Student: An arginine on one of the target's helices meets tyrosine, asparagine, leucine and aspartate side chains from a nanobody. The target is a bacterial polymerase beta nucleotidyltransferase domain-containing protein.

Target: MLKTELCRDDDLIIETLRGALPDLAAIYRFGSTATGQAGKDSDVDIAVLPAAPLDPTFRWTLQERLAVALHRSVDLVDLLQASTVMRMQVLESAILLFDGGPAARLRFETAACSGYARLNEERRAILDQVRREGTVYGR

Starting nanobody: QVQLQESGGGLVQAGGSLRLSCAASGSLSSRYVMGWYRQAPGKQREFVAISVGSLTSYAGSVKGRFTISRDNAKNTVYLQMNSLEPEDTAVYYCNVLRYGGDYWGQGTQVTVSA

A model of the two together, with the target as the first chain:
């Protein structure tokens, strides 16, 4: 049951991030620890949707504080500064740990999906051109 | 803005106990991330204990011997240190992590003699 794994670690993640960051719209756990494929030595992948882009030094400080508190390596992603690909990778595997701003979260998730769809259309057009040029002119 | 001042350090024999206090200027929220760190001579500062909400976490070397607690009415964070060992000798620092700030006290010396 997935609820048995929302244990002390997830509570500690939620409380640490909410204590340190104002107006946090969402917290996600993603990657192998969210899909059930993590070993005990796997990084804990955490993503946040903050009210504003995080200062890089402060984000690093939060990452290290989570790591010592959890006794595990932590990768902390600021979704406002993540690439289109990274945003979709997070959302595809994410467990939503905290929903502090449902409207902001929905707007973000919708925008991330739309941006990824446009990226895939651009990639398809490029790949189609490569196939045509390779087939017609040789390689 | 948070100003932190530690007290309660001193010289103690191995096996003894000390209670460190950290007084904060302004109100402490139960939501703030608060902790204790220490730095022995010639070593890097290392994690000791963290408290946020009702949750705590400890470095493995102190778990079972040290207890972090807070009294929000007194704006004070405590570290109860029992069964002290010479390896616990260090300057102990109080820390508060909150919106846009990582705040540290000046430190208090703890010396544990064999």
């Amino acid at each position: 049951m997935l609820k048995t794994e929302l244990c002390r670690d997830d509570d500690l993640i939620i409380e640490t991030l909410r204590g340190a960051l104002p107006d946090l719209a969402a917290i996600y756990r993603f990657g192998s620890t969210a899909t059930g494929q993590a070993g005990k030595d796997s990084d804990v992948d955490i993503a946040v949707l903050p009210a504003a882009p995080l200062d890089p030094t402060f984000r690093w400080t939060l990452q290290e504080r989570l790591a010592v508190a959890l006794h595990r390596s932590v990768d902390l992603v600021d979704l406002l500064q993540a690439s289109t690909v990274m945003r979709m990778q997070v959302l595809e595997s994410a467990i939503l740990l905290f929903d502090g701003g449902p409207a902001a979260r929905l707007r973000f998730e919708t925008a991330a999906c739309s941006g990824y769809a446009r990226l895939n259309e651009e990639r398809r057009a490029i790949l189609d051109q490569v196939r045509r040029e390779g087939t017609v002119y040789g390689r | 803005q948070v100003q932190l001042q530690e007290s309660g350090g001193g010289l103690v024999q191995a096996g003894g106990s000390l209670r460190l206090s950290c007084a904060a200027s302004g109100s402490l929220s139960s939501r703030y991330v608060m902790g204790w760190y220490r730095q022995a001579p010639g070593k890097q500062r290392e994690f000791v204990a963290i408290s946020v909400g009702s949750l705590t976490s400890y470095a493995g070397s102190v778990k079972g011997r040290f207890t972090i607690s807070r009294d929000n009415a007194k704006n004070t964070v405590y570290l109860q240190m029992n069964s002290l060992e010479p390896e616990d000798t260090a300057v102990y620092y109080c820390n508060v992590l909150r919106y846009g700030g990582d705040y540290w006290g000046q430190g208090t010396q703890v010396t544990v003699s064999a």

Tutor: That is target Arg65, numbering sequentially along each chain rather than by an antibody scheme. All structures and binding effects here are inferred by computation, not observed.

Student: What about the binder substitutions Arg31→Asn, Ser57→Arg and Arg98→Tyr? Arg31 lies against target Arg18 and Gly19, Ser57 hydrogen-bonds to target Ala69's backbone, and Arg98 grazes the surface.

Tutor: The mutant ranks higher and becomes the parent sequence. Arg57 in CDR2 keeps that bond, packs on target Leu12 and forms a salt bridge with target Asp9. Asn31 and Tyr98 touch only lightly. Binder Gly100 gains a backbone bond to target Ala20, while binder Tyr37 and Tyr58 lose hydrogen bonds. The bridge and relief of repulsion from Arg18 may both help.

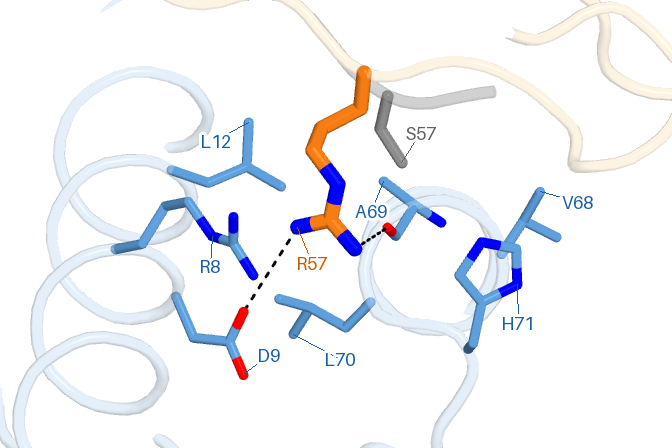
Ser57→Arg near target Asp9, Leu12 and Ala69, with the old side chain gray, the new one orange and target residues blue. Here and below, any dashes link polar atoms that lie close in one sampled model; a bond that most other predictions lack is treated as absent in the text.

Student: And Tyr99→Phe with Gly100→Ile, in CDR3? Both bond to target Ala20 backbone to backbone, and Tyr99 rests on target Leu21 and Pro22.

Tutor: It scores far below the parent sequence, with no reliable placement on the target. Branched isoleucine may disfavor a turn that glycine allows.

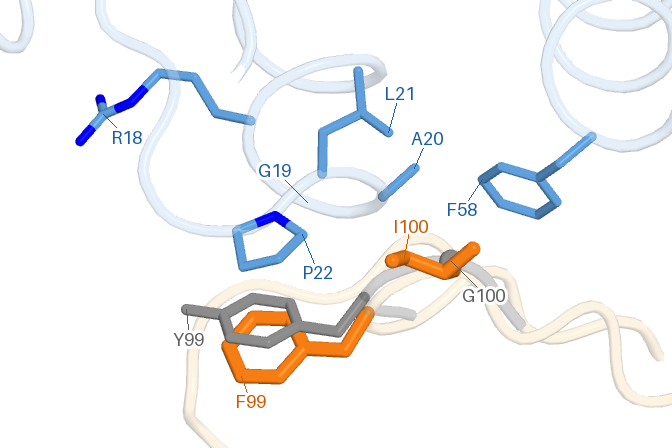
Tyr99→Phe and Gly100→Ile near target Ala20, Leu21 and Pro22.

Student: Leu97→Tyr, Tyr98→Glu and Gly101→Arg? Leu97 packs against target Phe58 and Arg65, while the others skim the surface.

Tutor: Computed binding goes down sharply, and the pose is uncertain. Larger side chains at 97 and 101 could crowd that patch.

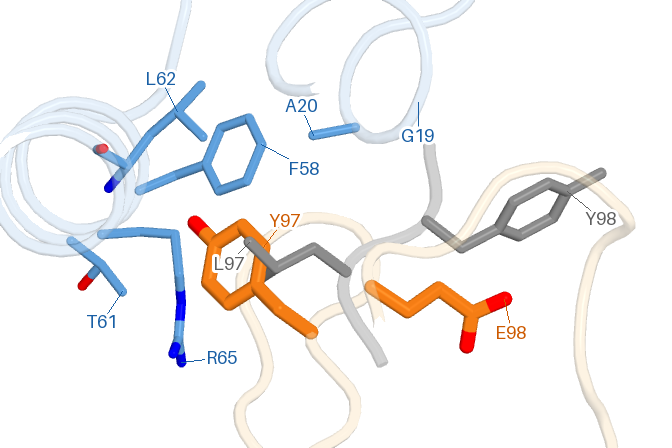
Leu97→Tyr and Tyr98→Glu near target Ala20, Phe58 and Arg65.

Student: Leu55→Phe, Arg57→Lys and Tyr99→Phe? Leu55 lies on target Asp11 and Glu15, Arg57 reaches target Asp9, and Tyr99 covers target Pro22.

Tutor: This ranks much lower, without a dependable pose. Lysine keeps the charge but offers fewer hydrogen-bonding options than arginine, which is one possible cause.

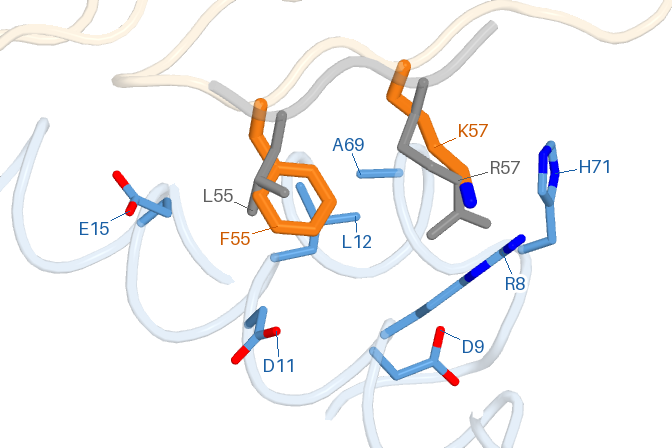
Arg57→Lys and Leu55→Phe near target Asp9, Asp11 and Glu15.

Student: What if Leu55→Phe comes with Asn31→Ile and Arg57→Ser? Asn31 only brushes target Glu15, Arg18 and Gly19.

Tutor: It is far inferior by the score, and no convincing complex emerges. Serine cannot form the salt bridge, and phenylalanine may fit poorly against the helix.

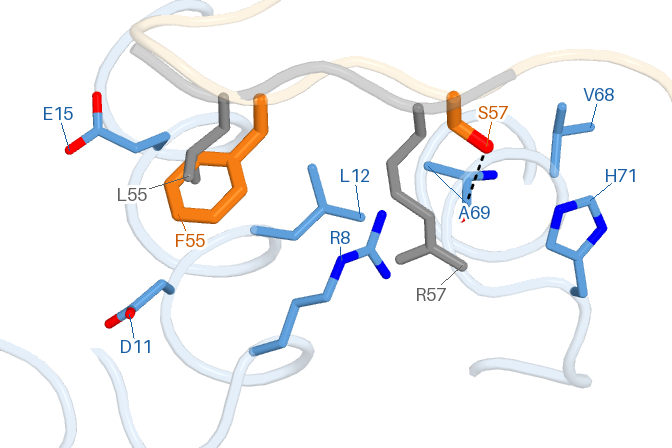
Arg57→Ser and Leu55→Phe near target Leu12, Glu15 and Ala69.

Student: Tyr32→Phe with Asp102→Tyr? Tyr32 in CDR1 grazes target Gly19, and Asp102 in CDR3 forms a salt bridge with target Arg65.

Tutor: We expect a much weaker binder, and its placement is unresolved. Removing the arginine's negative partner is a plausible explanation.

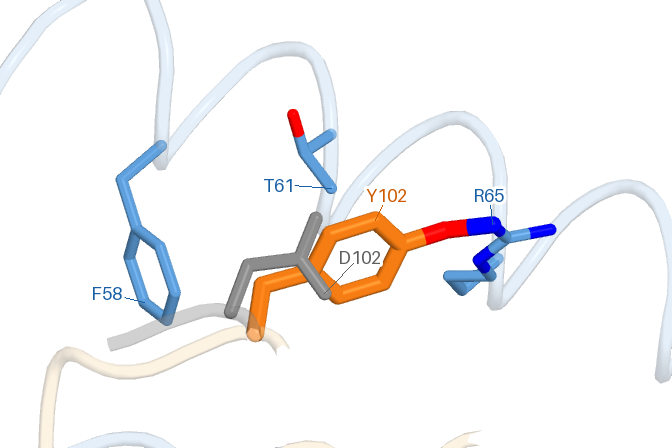
Asp102→Tyr near target Phe58, Thr61 and Arg65.

Student: Leu97→Arg with Asp102→Ser, changing two neighbors of target Arg65?

Tutor: That scores far lower, with no trustworthy pose. Trading an acid for a nearby positive charge probably turns attraction into repulsion.

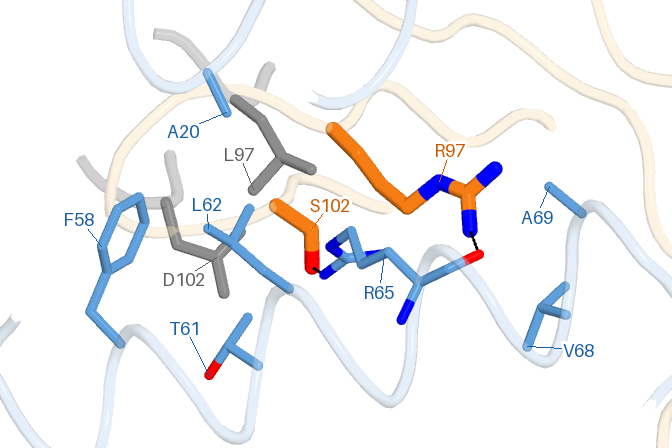
Leu97→Arg and Asp102→Ser near target Phe58, Leu62 and Arg65.

Student: Val52→Gly with Gly100→Ser? Val52 in CDR2 packs on target Glu15 and Thr16, and Gly100 bonds to target Ala20.

Tutor: Computed binding goes down steeply, leaving the docking unclear. Glycine removes valine's packing surface, and serine may strain the CDR3 turn.

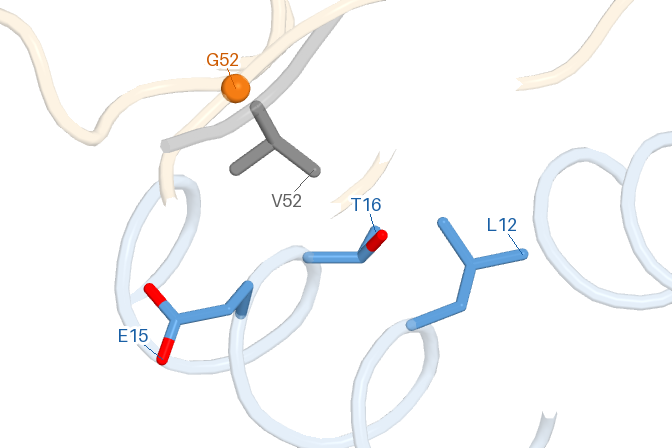
Val52→Gly near target Leu12, Glu15 and Thr16.

Student: Val33→Arg with Asn95→Ser? Val33 in CDR1 sits on target Thr16 and Gly19, and Asn95 in CDR3 hydrogen-bonds to target Arg65.

Tutor: The mutant ranks far lower. Arg33 packs on Thr16 and bonds to Arg65's backbone, but brings like charges together. Ser95 hardly reaches Arg65. Repulsion and the lost asparagine bond likely outweigh the new contacts.

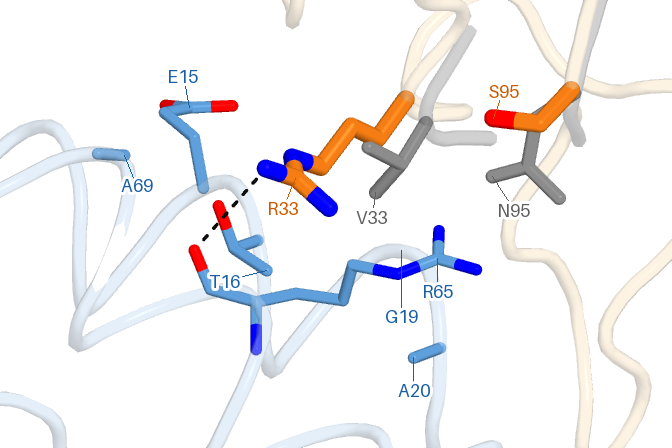
Val33→Arg and Asn95→Ser near target Thr16, Gly19 and Arg65.

Student: Leu97→Ile with Tyr99→Phe? These sit on target Phe58 and Arg65, and on target Leu21 and Pro22, respectively.

Tutor: By the score, the pair is markedly inferior. Ile97 adds packing on target Ala20 and Leu62. Phe99 leaves Leu21, and its backbone bond shifts from Ala20 to target Gly19. The loop may sit differently, but the contacts hardly explain so large a drop.

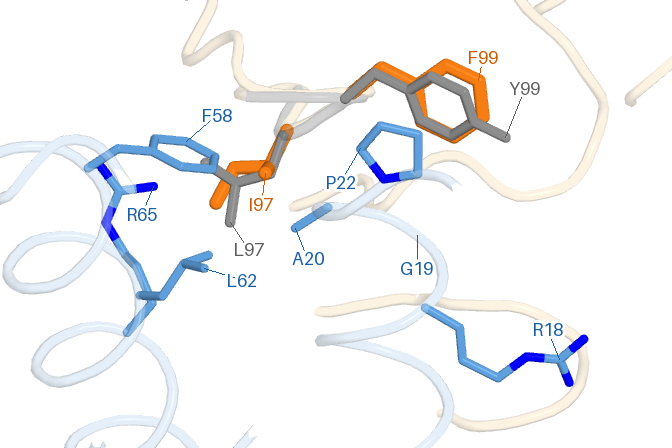
Leu97→Ile and Tyr99→Phe near target Gly19, Pro22 and Phe58.

Student: Tyr98→Ile with Gly101→Ile? Tyr98 brushes target Gly19 and Ala20, and Gly101 brushes target Phe58.

Tutor: It scores well below the parent sequence and has no settled pose. Such faint contacts explain little, so loop shape may be responsible.

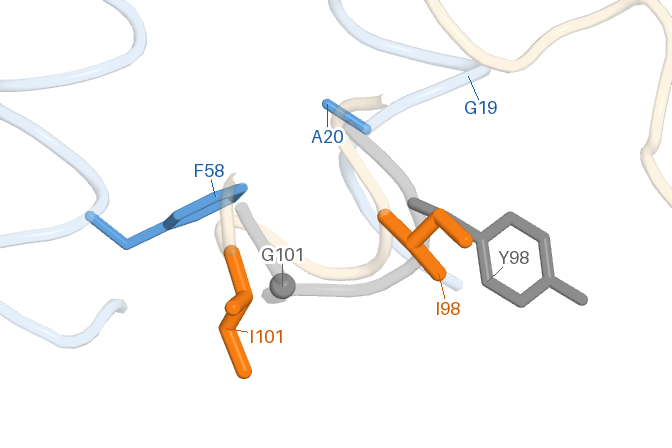
Tyr98→Ile and Gly101→Ile near target Gly19, Ala20 and Phe58.

Student: Tyr32→Leu with Tyr99→Glu? Tyr32 skims target Gly19, while Tyr99 bonds to target Ala20 and covers Leu21 and Pro22.

Tutor: Computed binding goes up, making this the parent sequence. Leu32 has no lasting target contact. Glu99 still packs on Pro22, and its backbone bonds to both Gly19 and Ala20. That pairing may help, and a ring seems unnecessary here, though either substitution could account for the gain.

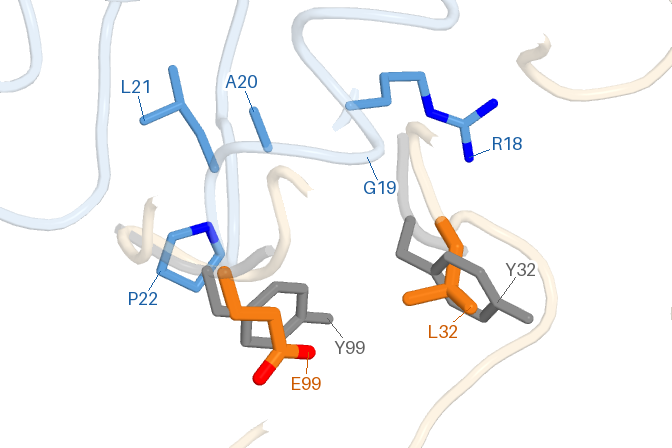
Tyr99→Glu and Tyr32→Leu near target Gly19, Ala20 and Pro22.

Student: Arg57→Lys, Glu99→Lys and Asp102→Gln? In this parent, Arg57 packs on target Leu12, Glu99 holds the target loop, and Asp102 meets target Phe58 and Arg65.

Tutor: The expectation is a far weaker binder. Lys57 stays on Leu12, while Lys99 keeps only the Ala20 bond. Gln102 and binder Tyr37 hydrogen-bond to Arg65, but the salt bridge is gone. Neutral bonds may be a poor replacement.

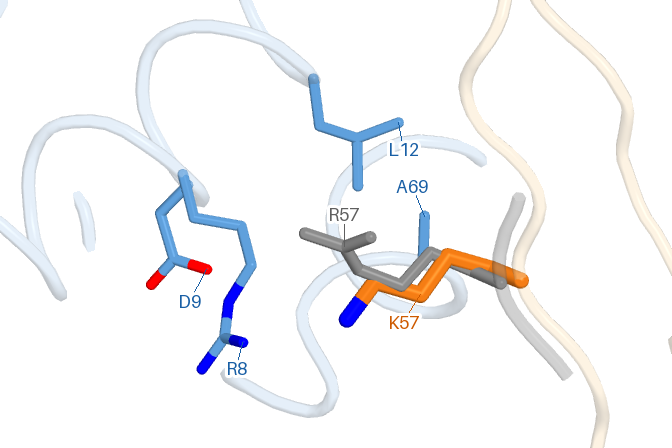
Arg57→Lys near target Arg8, Asp9, Leu12 and Ala69.

Student: And Glu99→Lys with Asp102→Gly, at the same contacts with target Pro22 and Arg65?

Tutor: It also ranks much lower, this time with no credible pose. Losing the aspartate is again a suspect, though lysine's share is unknown.

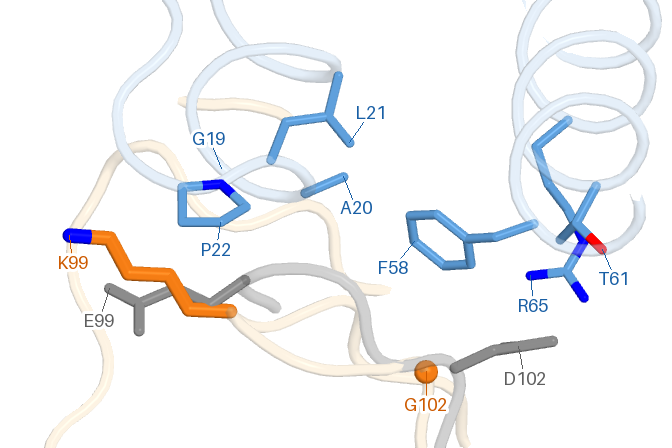
Glu99→Lys and Asp102→Gly near target Ala20, Pro22 and Arg65.

Student: Ile50→Phe with Ala59→Pro? These CDR2 residues lightly touch target Ala69 and His71, respectively.

Tutor: The mutant scores about level, so the parent sequence stays. Phe50 packs on target Leu12, Thr16 and Ala69, Pro59 loses contact, and binder Asn31 gains a hydrogen bond to target Glu15. There seems to be room for a ring, but the pair brings no net benefit.

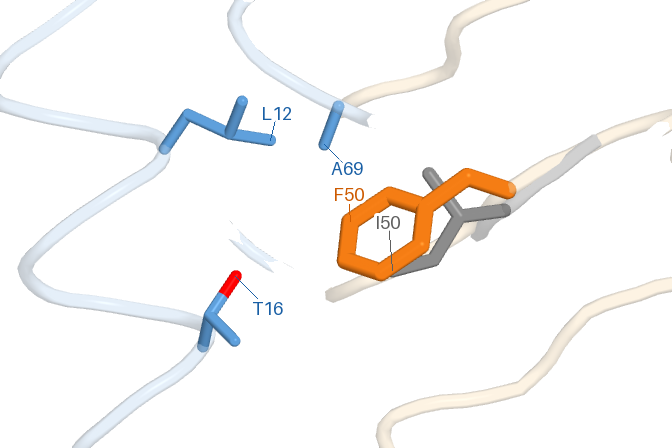
Ile50→Phe near target Leu12, Thr16 and Ala69.

Student: Asn31→Asp with Gly101→Thr? They just graze target Gly19 and Phe58, respectively.

Tutor: This is greatly inferior by the score, and its pose is doubtful. Every mutant replacing Gly101 so far falls sharply, suggesting that the loop needs glycine's flexibility, although each carries other substitutions.

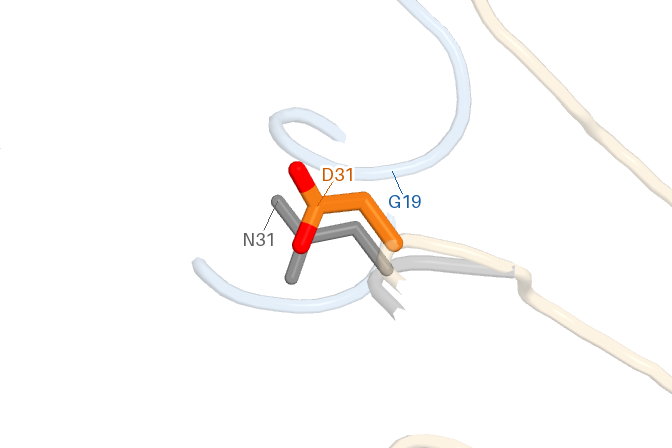
Asn31→Asp near target Gly19.

Student: Ser54→Gly with Glu99→Arg? Ser54 in CDR2 has no persistent contact, while Glu99 bonds to target Gly19 and Ala20 and packs on Pro22.

Tutor: It ranks higher and is carried forward. Gly54 makes no steady contact either. Arg99 keeps the Ala20 bond and Pro22 packing, and binder Val52 gains packing on target Thr16. Glycine may ease the CDR2 turn, but the cause is unclear. Since both charges appear at 99 in improved mutants, the backbone probably matters more than charge there.

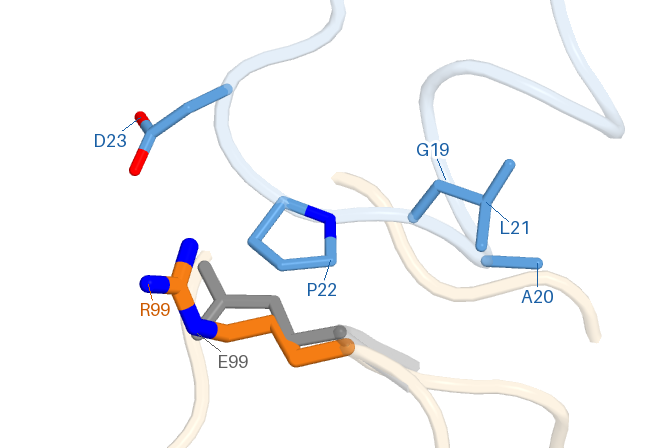
Glu99→Arg near target Ala20, Pro22 and Asp23.

Student: Which design is best overall?

Tutor: That one, which ranks far above the start and has a confidently predicted interface. It carries Arg31→Asn, Tyr32→Leu, Ser54→Gly, Ser57→Arg, Arg98→Tyr and Tyr99→Arg.

Final nanobody: QVQLQESGGGLVQAGGSLRLSCAASGSLSSNLVMGWYRQAPGKQREFVAISVGGLTRYAGSVKGRFTISRDNAKNTVYLQMNSLEPEDTAVYYCNVLYRGGDYWGQGTQVTVSA

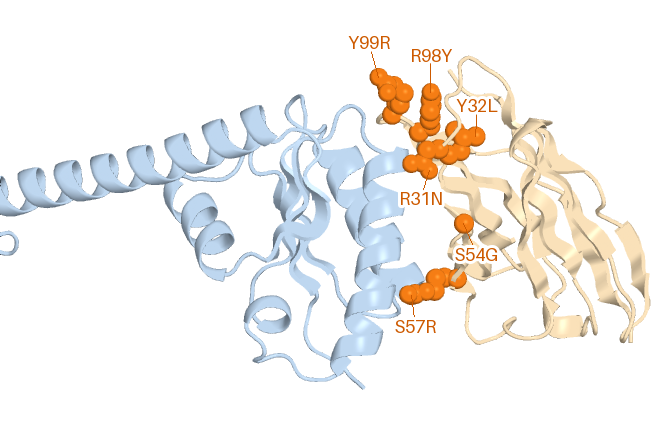
The final complex, with the target pale blue, the binder pale orange and side chains that differ from the start as orange spheres.

Student: So what does this target want?

Tutor: No substitution is tested alone, so these are patterns. The predictions favor surrounding target Arg65 with an acid at binder 102, a hydrogen-bonding asparagine at 95, leucine at 97 and the framework rings of Tyr37 and Trp104.

They favor compact aliphatic side chains at binder 33, 52 and 55 along the target helix from Asp11 to Gly19, and arginine at 57 to reach target Asp9 and the Arg8 and Ala69 backbones. Binder 99 and 100 pair with target Ala20 through their backbones, with a long side chain at 99 resting on target Pro22.

They disfavor removing binder Asp102, adding positive charge beside target Arg65, and replacing binder Gly100 or Gly101. Mutants with phenylalanine at binder 55 or 99, or lysine at 57 or 99, also consistently rank lower.